Interviewer: Which surface of the target, a type III secretion system chaperone from Thalassomonas, does this minibinder cover? Here are the sequences.

Target: MTEHTTHLQAWLNEMGRQQGTNFTLDEQGRCFIKANDETSLCLFGIAGSDHFYINVELIEVPVTAAENLFKCALSLNLFQQETRGATIAFDDQANMLMLCYSGSYESNSFQDFSNVLNNMIDLTASLKPQLQESLSDHAQGSAPLQETAPFMHEGGLRL

Starting binder: MSDRDILRRLRLLRGFLKTKLQVLAESGGDNPAERRETLRDAIATAREIRASLRRLRRVSPDKAAYDRQIARISGQIRISQRQLRAV

The two are predicted to dock like this:
């Protein structure tokens, strides 16, 4: 385990202490977390990187009629304000939209790390319905619901 | 582990592998032992992905979609193996 993944494991130890459970990096520096029935994430460090990474599943991209979904995702990415520094990305091999974040160990305290993780879980909960609604415009007589509602939670950092 | 759980883990493993390969490509490579270890780990991750794809393929009515993914990840394994030999 590198010096940076040891740092990440120390953060995970403190988080586990606060939540009454264990979070352990595997031999490759990965921790897979099922935050709830609909939210799965991977939290990891990489040898040679001074950054930690968080990837969260958002939504499967349908085989057809995905244009509105991609437009919605790109609009949400604009200036990273609605994603609070995270990025909505497309994994074309998995056919999946993901929410991705990287941050440096040097510029983040444990509290910053914990806040980002909780914020990503909260963002996933708010982004999924908007992304799913962009697919619902197959209802031919209806305009999509407003997609510009705020997705960022003000002050919603907690542990 | 259910097939749904295998699929979810597989998707996250793809993101992890892509990030690891990007870090490898961006590093100066001035630590050969670290580079070799990271390449071995990337190959191991790609093999995890391939094993999961093969498992899901067995029960899928759309075997061709999995065959394409298996071919793609097998190509990545060969690339990473060549890179490891060159360190």

Designer: A face of strands and neighboring loops, mixing hydrophobic and charged side chains. Binder helix 1 lies across it, with helices 2 and 3 at the edges. All structures and binding outcomes here are computed, and none is experimentally tested.

Interviewer: Each trial alters the template, the best design so far. Does glutamine 69 to arginine, on helix 3 and grazing target Gln93, weaken or strengthen binding?

Designer: It strengthens predicted binding and enters the template. Arginine hydrogen-bonds to the Gln93 backbone, probably thanks to its longer reach, and binder Arg14 gains a salt bridge to target Asp91.

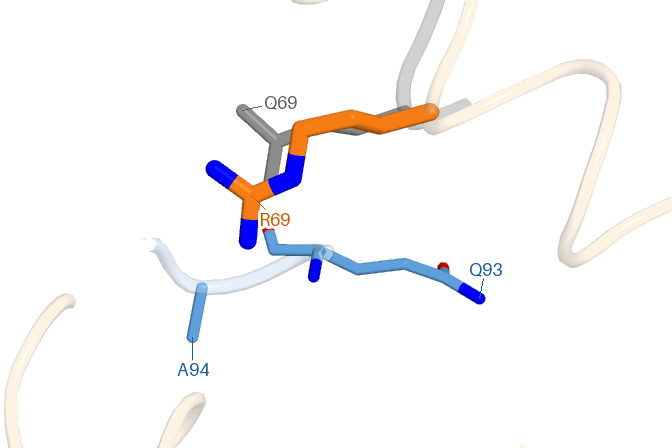
Glutamine 69 to arginine near Gln93 and Ala94, with the old side chain gray, the new orange and target residues blue. Throughout, dashed lines are the polar contacts of just the one model drawn; a bond that most other predictions lack is treated as absent in the text.

Interviewer: On helix 1, Arg8 touches target Glu57 near Lys34, while Arg11 pairs with target Glu57 and Glu60. Would arginine 8 to serine plus arginine 11 to lysine improve the template?

Designer: No, a large predicted setback. Ser8 hydrogen-bonds to Glu57, and Lys11 keeps only the Glu60 salt bridge. Weaker engagement of this acidic patch may matter, but neither substitution is isolated.

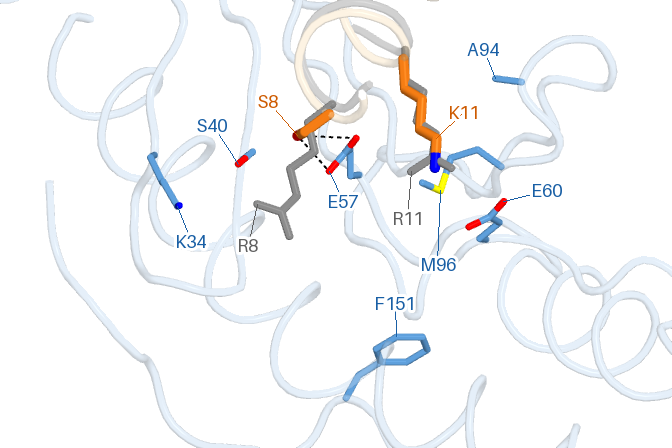
Arginine 8 to serine and arginine 11 to lysine near target Lys34, Glu57 and Glu60.

Interviewer: Leu13 rests on target Arg30 and Phe32. Which way does leucine 13 to glutamate push binding?

Designer: Downward, in the model. Glutamate pairs with Arg30, but binder Thr45 loses its hydrogen bond there. A charge against Phe32 probably suits it less than leucine does.

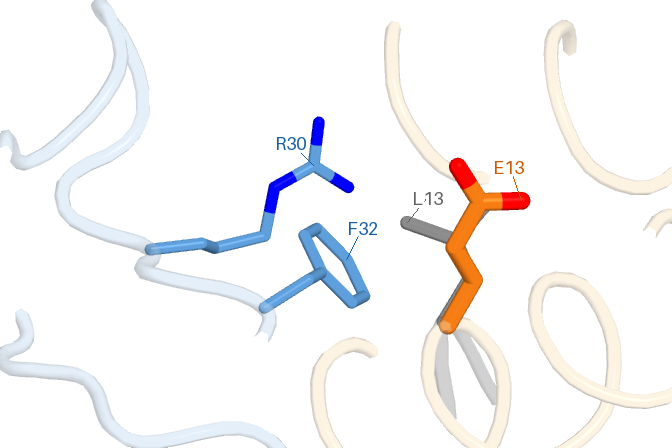
Leucine 13 to glutamate beside target Arg30 and Phe32.

Interviewer: Phe16 sits against target Gln28, Arg30 and Phe44. Evaluate phenylalanine 16 to tryptophan.

Designer: Predicted affinity falls sharply. No reliable bound arrangement emerges, so crowding by the larger ring is only a guess.

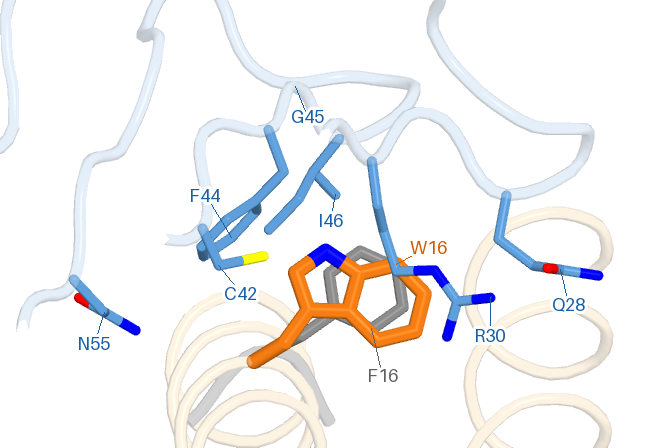
Phenylalanine 16 to tryptophan near target Gln28, Arg30 and Phe44.

Interviewer: On helix 2, Thr38 brushes target Ala47. Is threonine 38 to alanine a gain or a loss?

Designer: A predicted gain, and it is carried forward. Alanine makes no lasting target contact, though binder Arg72 gains a hydrogen bond to target Gln93. Alanine's preference for helices may help; the local contacts offer no explanation.

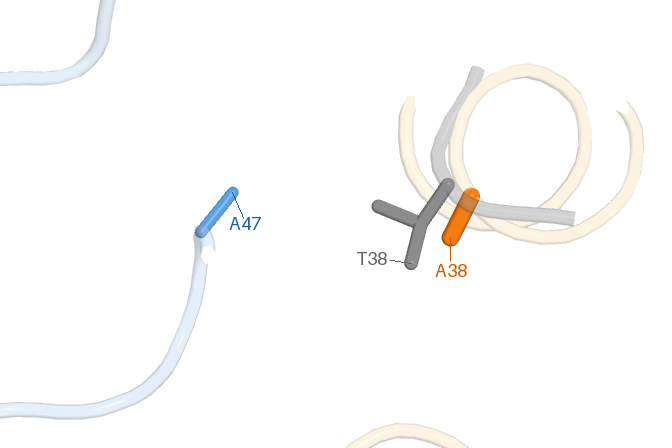
Threonine 38 to alanine near target Ala47.

Interviewer: Back on helix 1, Arg14 bonds to target Asp91 and Gln93, and Val23 touches target Ile46 and Ser49. Does arginine 14 to methionine with valine 23 to threonine weaken or strengthen binding?

Designer: The pair is predicted to weaken it. Met14 lies against Gln93 and Ala94 without those polar bonds, and Thr23 keeps only Ile46. A hydroxyl may suit that hydrophobic neighbor poorly, but either substitution could be responsible.

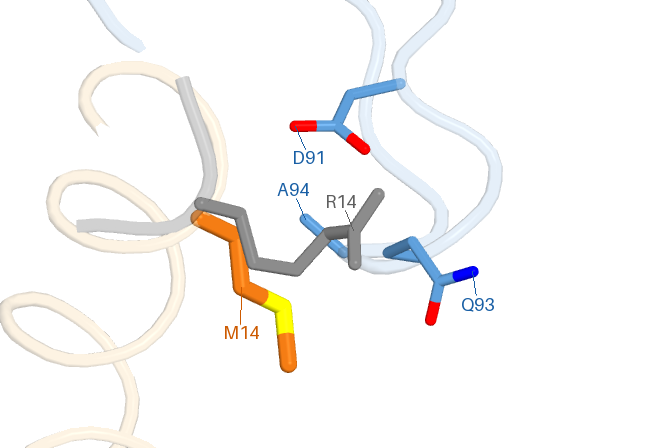
Arginine 14 to methionine near target Asp91, Gln93 and Ala94.

Interviewer: Take that same Arg14, and Lys20, which touches target Ile46. Would arginine 14 to tyrosine with lysine 20 to methionine improve the template?

Designer: Yes, a predicted improvement, and both are kept. Tyr14 covers Gln93 and Ala94, while Met20 gives Ile46 an uncharged partner. Binder Lys18 now pairs with target Asp91 and Asp92, and the binder's Gly15 backbone hydrogen-bonds to Asp91. These bonds may compensate for the arginine, though the credit cannot be divided.

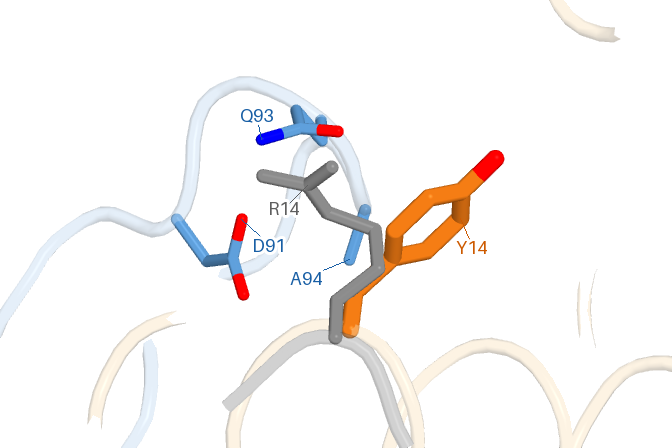
Arginine 14 to tyrosine near target Asp91, Gln93 and Ala94.

Interviewer: Where does lysine 18 to arginine, facing those two aspartates, move binding?

Designer: Predicted binding stays put, so lysine remains. Both salt bridges persist, suggesting either positive side chain serves.

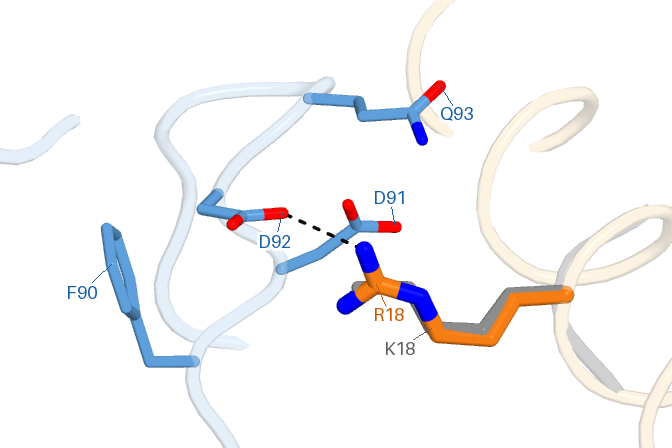
Lysine 18 to arginine beside target Asp91 and Asp92.

Interviewer: Ala44, on helix 2, touches target Gln28. How does alanine 44 to glutamine affect affinity?

Designer: The model shows no discernible effect. Glutamine touches the same residue, apparently adding nothing useful.

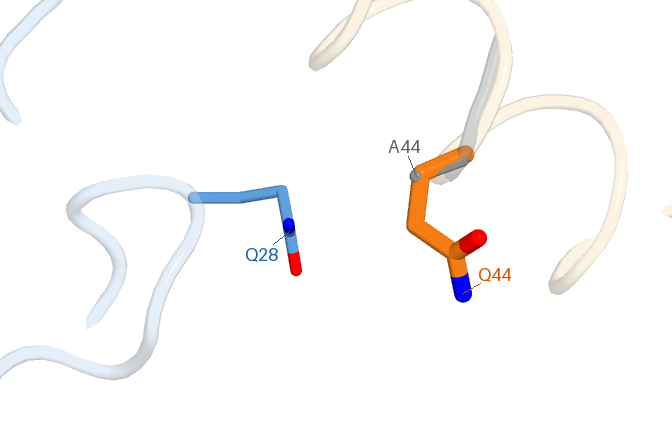
Alanine 44 to glutamine beside target Gln28.

Interviewer: On that helix, Glu37 meets target Ala47. Is glutamate 37 to methionine a gain or a loss?

Designer: A wash, by prediction. Methionine also reaches target Thr2, but contact with a chain end is probably worth little.

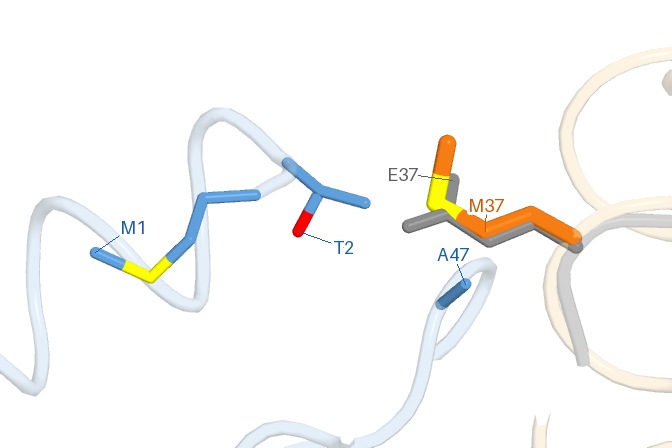
Glutamate 37 to methionine near target Met1, Thr2 and Ala47.

Interviewer: Leu12, on helix 1, nestles among target Phe32, Ser40, Leu41, Cys42 and Glu57. Does leucine 12 to phenylalanine weaken or strengthen binding?

Designer: Neither; predicted binding is steady. The ring also reaches target Asn55, Val56 and Met98, but binder Leu13 loses Phe32 and Lys18 loses Asp91. The changes may cancel.

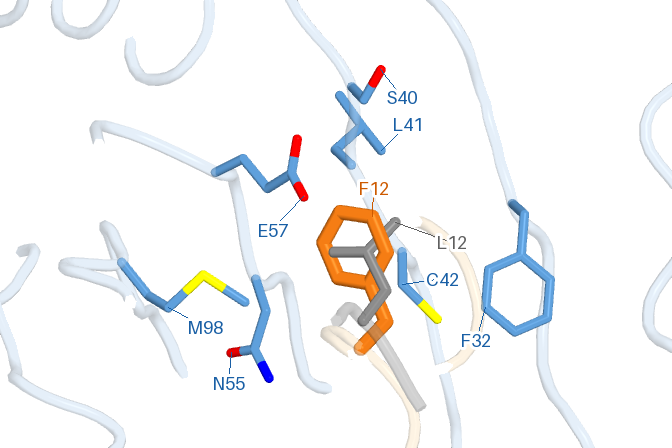
Leucine 12 to phenylalanine among target Phe32, Cys42, Asn55 and Met98.

Interviewer: Ala38 is at most skimming target Ala47. Would alanine 38 to isoleucine improve the template?

Designer: No, it is predicted to be a lateral move. Isoleucine does contact Ala47, but binder Gly15 and Thr45 lose their hydrogen bonds to the target. Small size is apparently not essential here.

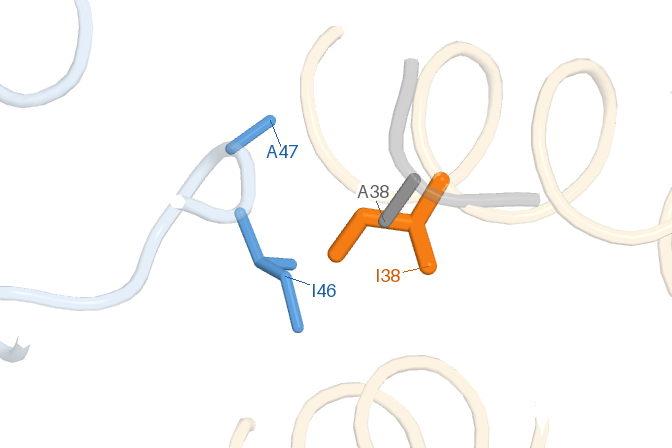
Alanine 38 to isoleucine near target Ile46 and Ala47.

Interviewer: Arg11 pairs with target Glu60 and touches Glu57, Ala94 and Met96; Phe16 still meets target Gln28, Arg30 and Phe44. Which way does arginine 11 to asparagine with phenylalanine 16 to lysine push binding?

Designer: Steeply downward, as modeled. Asn11 hydrogen-bonds to Glu57 but gives up Glu60, and Lys16 brings positive charge close to Arg30. Repulsion and the missing ring are plausible causes, though the two substitutions are confounded.

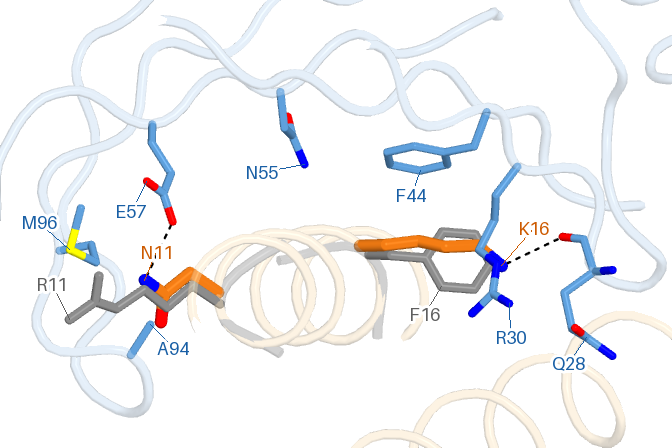
Arginine 11 to asparagine and phenylalanine 16 to lysine near target Arg30, Phe44 and Glu57.

Interviewer: Tyr14 covers target Gln93 and Ala94, and Arg69 bonds to the Gln93 backbone. Evaluate tyrosine 14 to leucine with arginine 69 to proline.

Designer: Predicted affinity is essentially unchanged. Leu14 keeps Ala94, and both new residues touch the target's last residue, Leu159. That may offset the lost hydrogen bond, though a chain end is an uncertain partner.

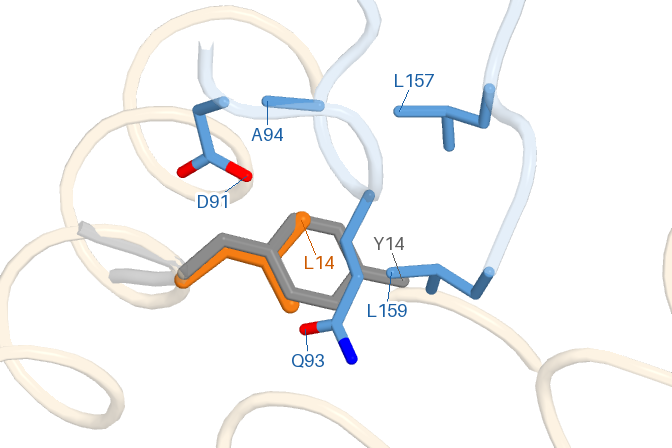
Tyrosine 14 to leucine near target Gln93, Ala94 and Leu159.

Interviewer: Consider Phe16, in the same site, and Arg72, on helix 3 against target Gln93. Is phenylalanine 16 to tyrosine with arginine 72 to lysine a gain or a loss?

Designer: Neither, in the prediction. Tyr16 keeps Arg30 and Phe44 and hydrogen-bonds to the Gln28 backbone, while Lys72 only grazes Gln93. A similar-sized ring seems to fit.

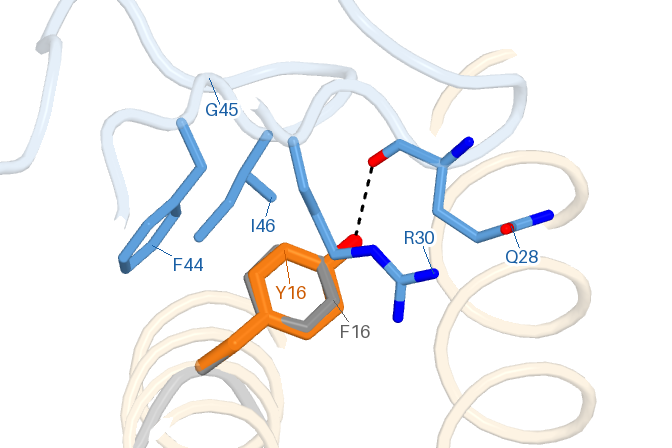
Phenylalanine 16 to tyrosine near target Gln28, Arg30 and Phe44.

Interviewer: On this template, does phenylalanine 16 to tryptophan, between those three target residues, weaken or strengthen binding?

Designer: It greatly weakens predicted binding. Tryptophan touches Arg30 and Phe44, but both it and binder Ala44 lose Gln28. The double ring probably fits this space badly.

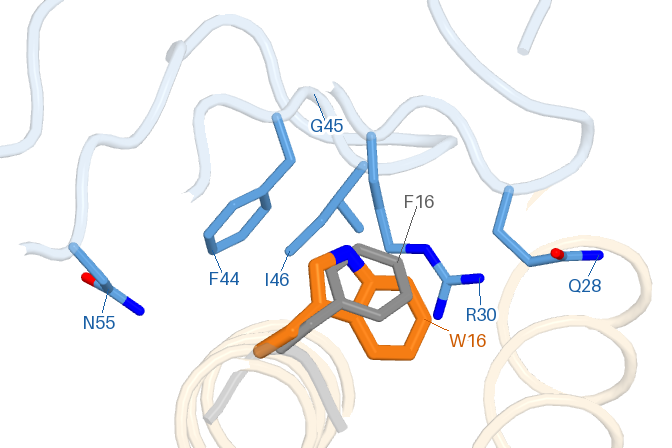
Phenylalanine 16 to tryptophan among target Gln28, Arg30 and Phe44.

Interviewer: Arg11 still has its salt bridge to target Glu60. Would arginine 11 to histidine improve the template?

Designer: No, predicted binding is about level. Histidine hydrogen-bonds to target Glu57 and touches Met96, so the Glu60 bridge appears dispensable. Its loss alone is unlikely to explain the asparagine and lysine pair's decline.

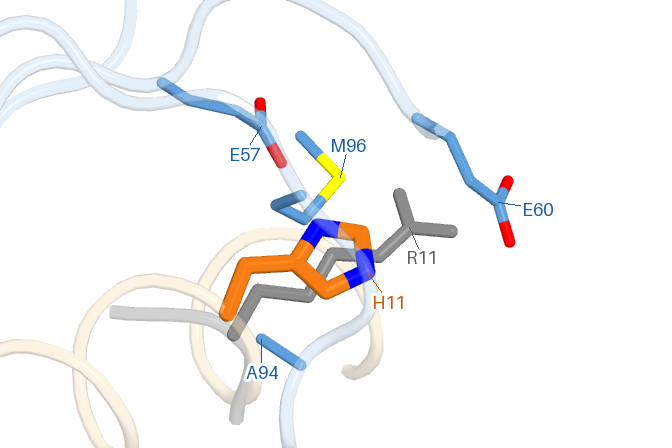
Arginine 11 to histidine near target Glu57, Glu60 and Met96.

Interviewer: Which design comes out best overall?

Designer: The one combining glutamine 69 to arginine, threonine 38 to alanine, arginine 14 to tyrosine and lysine 20 to methionine. Its modeled interface is confident, and it is predicted to bind far better than the start.

Final binder: MSDRDILRRLRLLYGFLKTMLQVLAESGGDNPAERREALRDAIATAREIRASLRRLRRVSPDKAAYDRRIARISGQIRISQRQLRAV

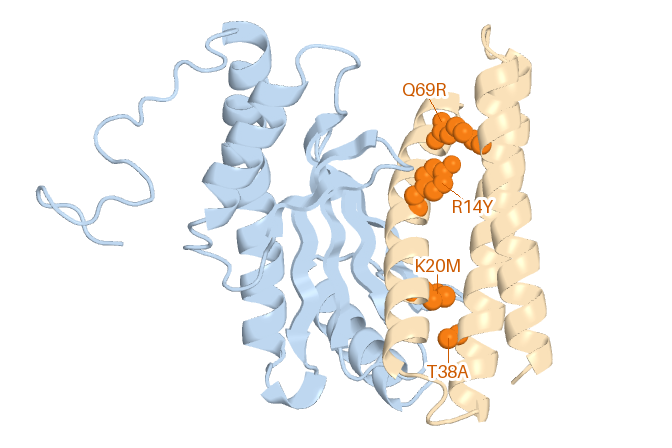
The final complex, target pale blue and binder pale orange, with side chains that differ from the start as orange spheres.

Interviewer: What does this target want from a binder?

Designer: The predictions favor a hydrophobic face on helix 1: leucine or phenylalanine at 12, leucine at 13 against target Phe32, and a single aromatic ring at 16 against target Arg30 and Phe44. The best design also has Tyr14 over target Ala94, and Met20 and Val23 on target Ile46, though none is tested alone.

Around that core, they favor arginine or histidine at 11 by target Glu57, a positive charge at 18 for target Asp91 and Asp92, arginine over glutamine at 69, and alanine or isoleucine over threonine at 38. Larger contacts at 37 and 44 bring no predicted benefit. They argue against tryptophan at 16 and glutamate at 13, and against three pairings: Ser8 with Lys11, Met14 with Thr23, and Asn11 with Lys16.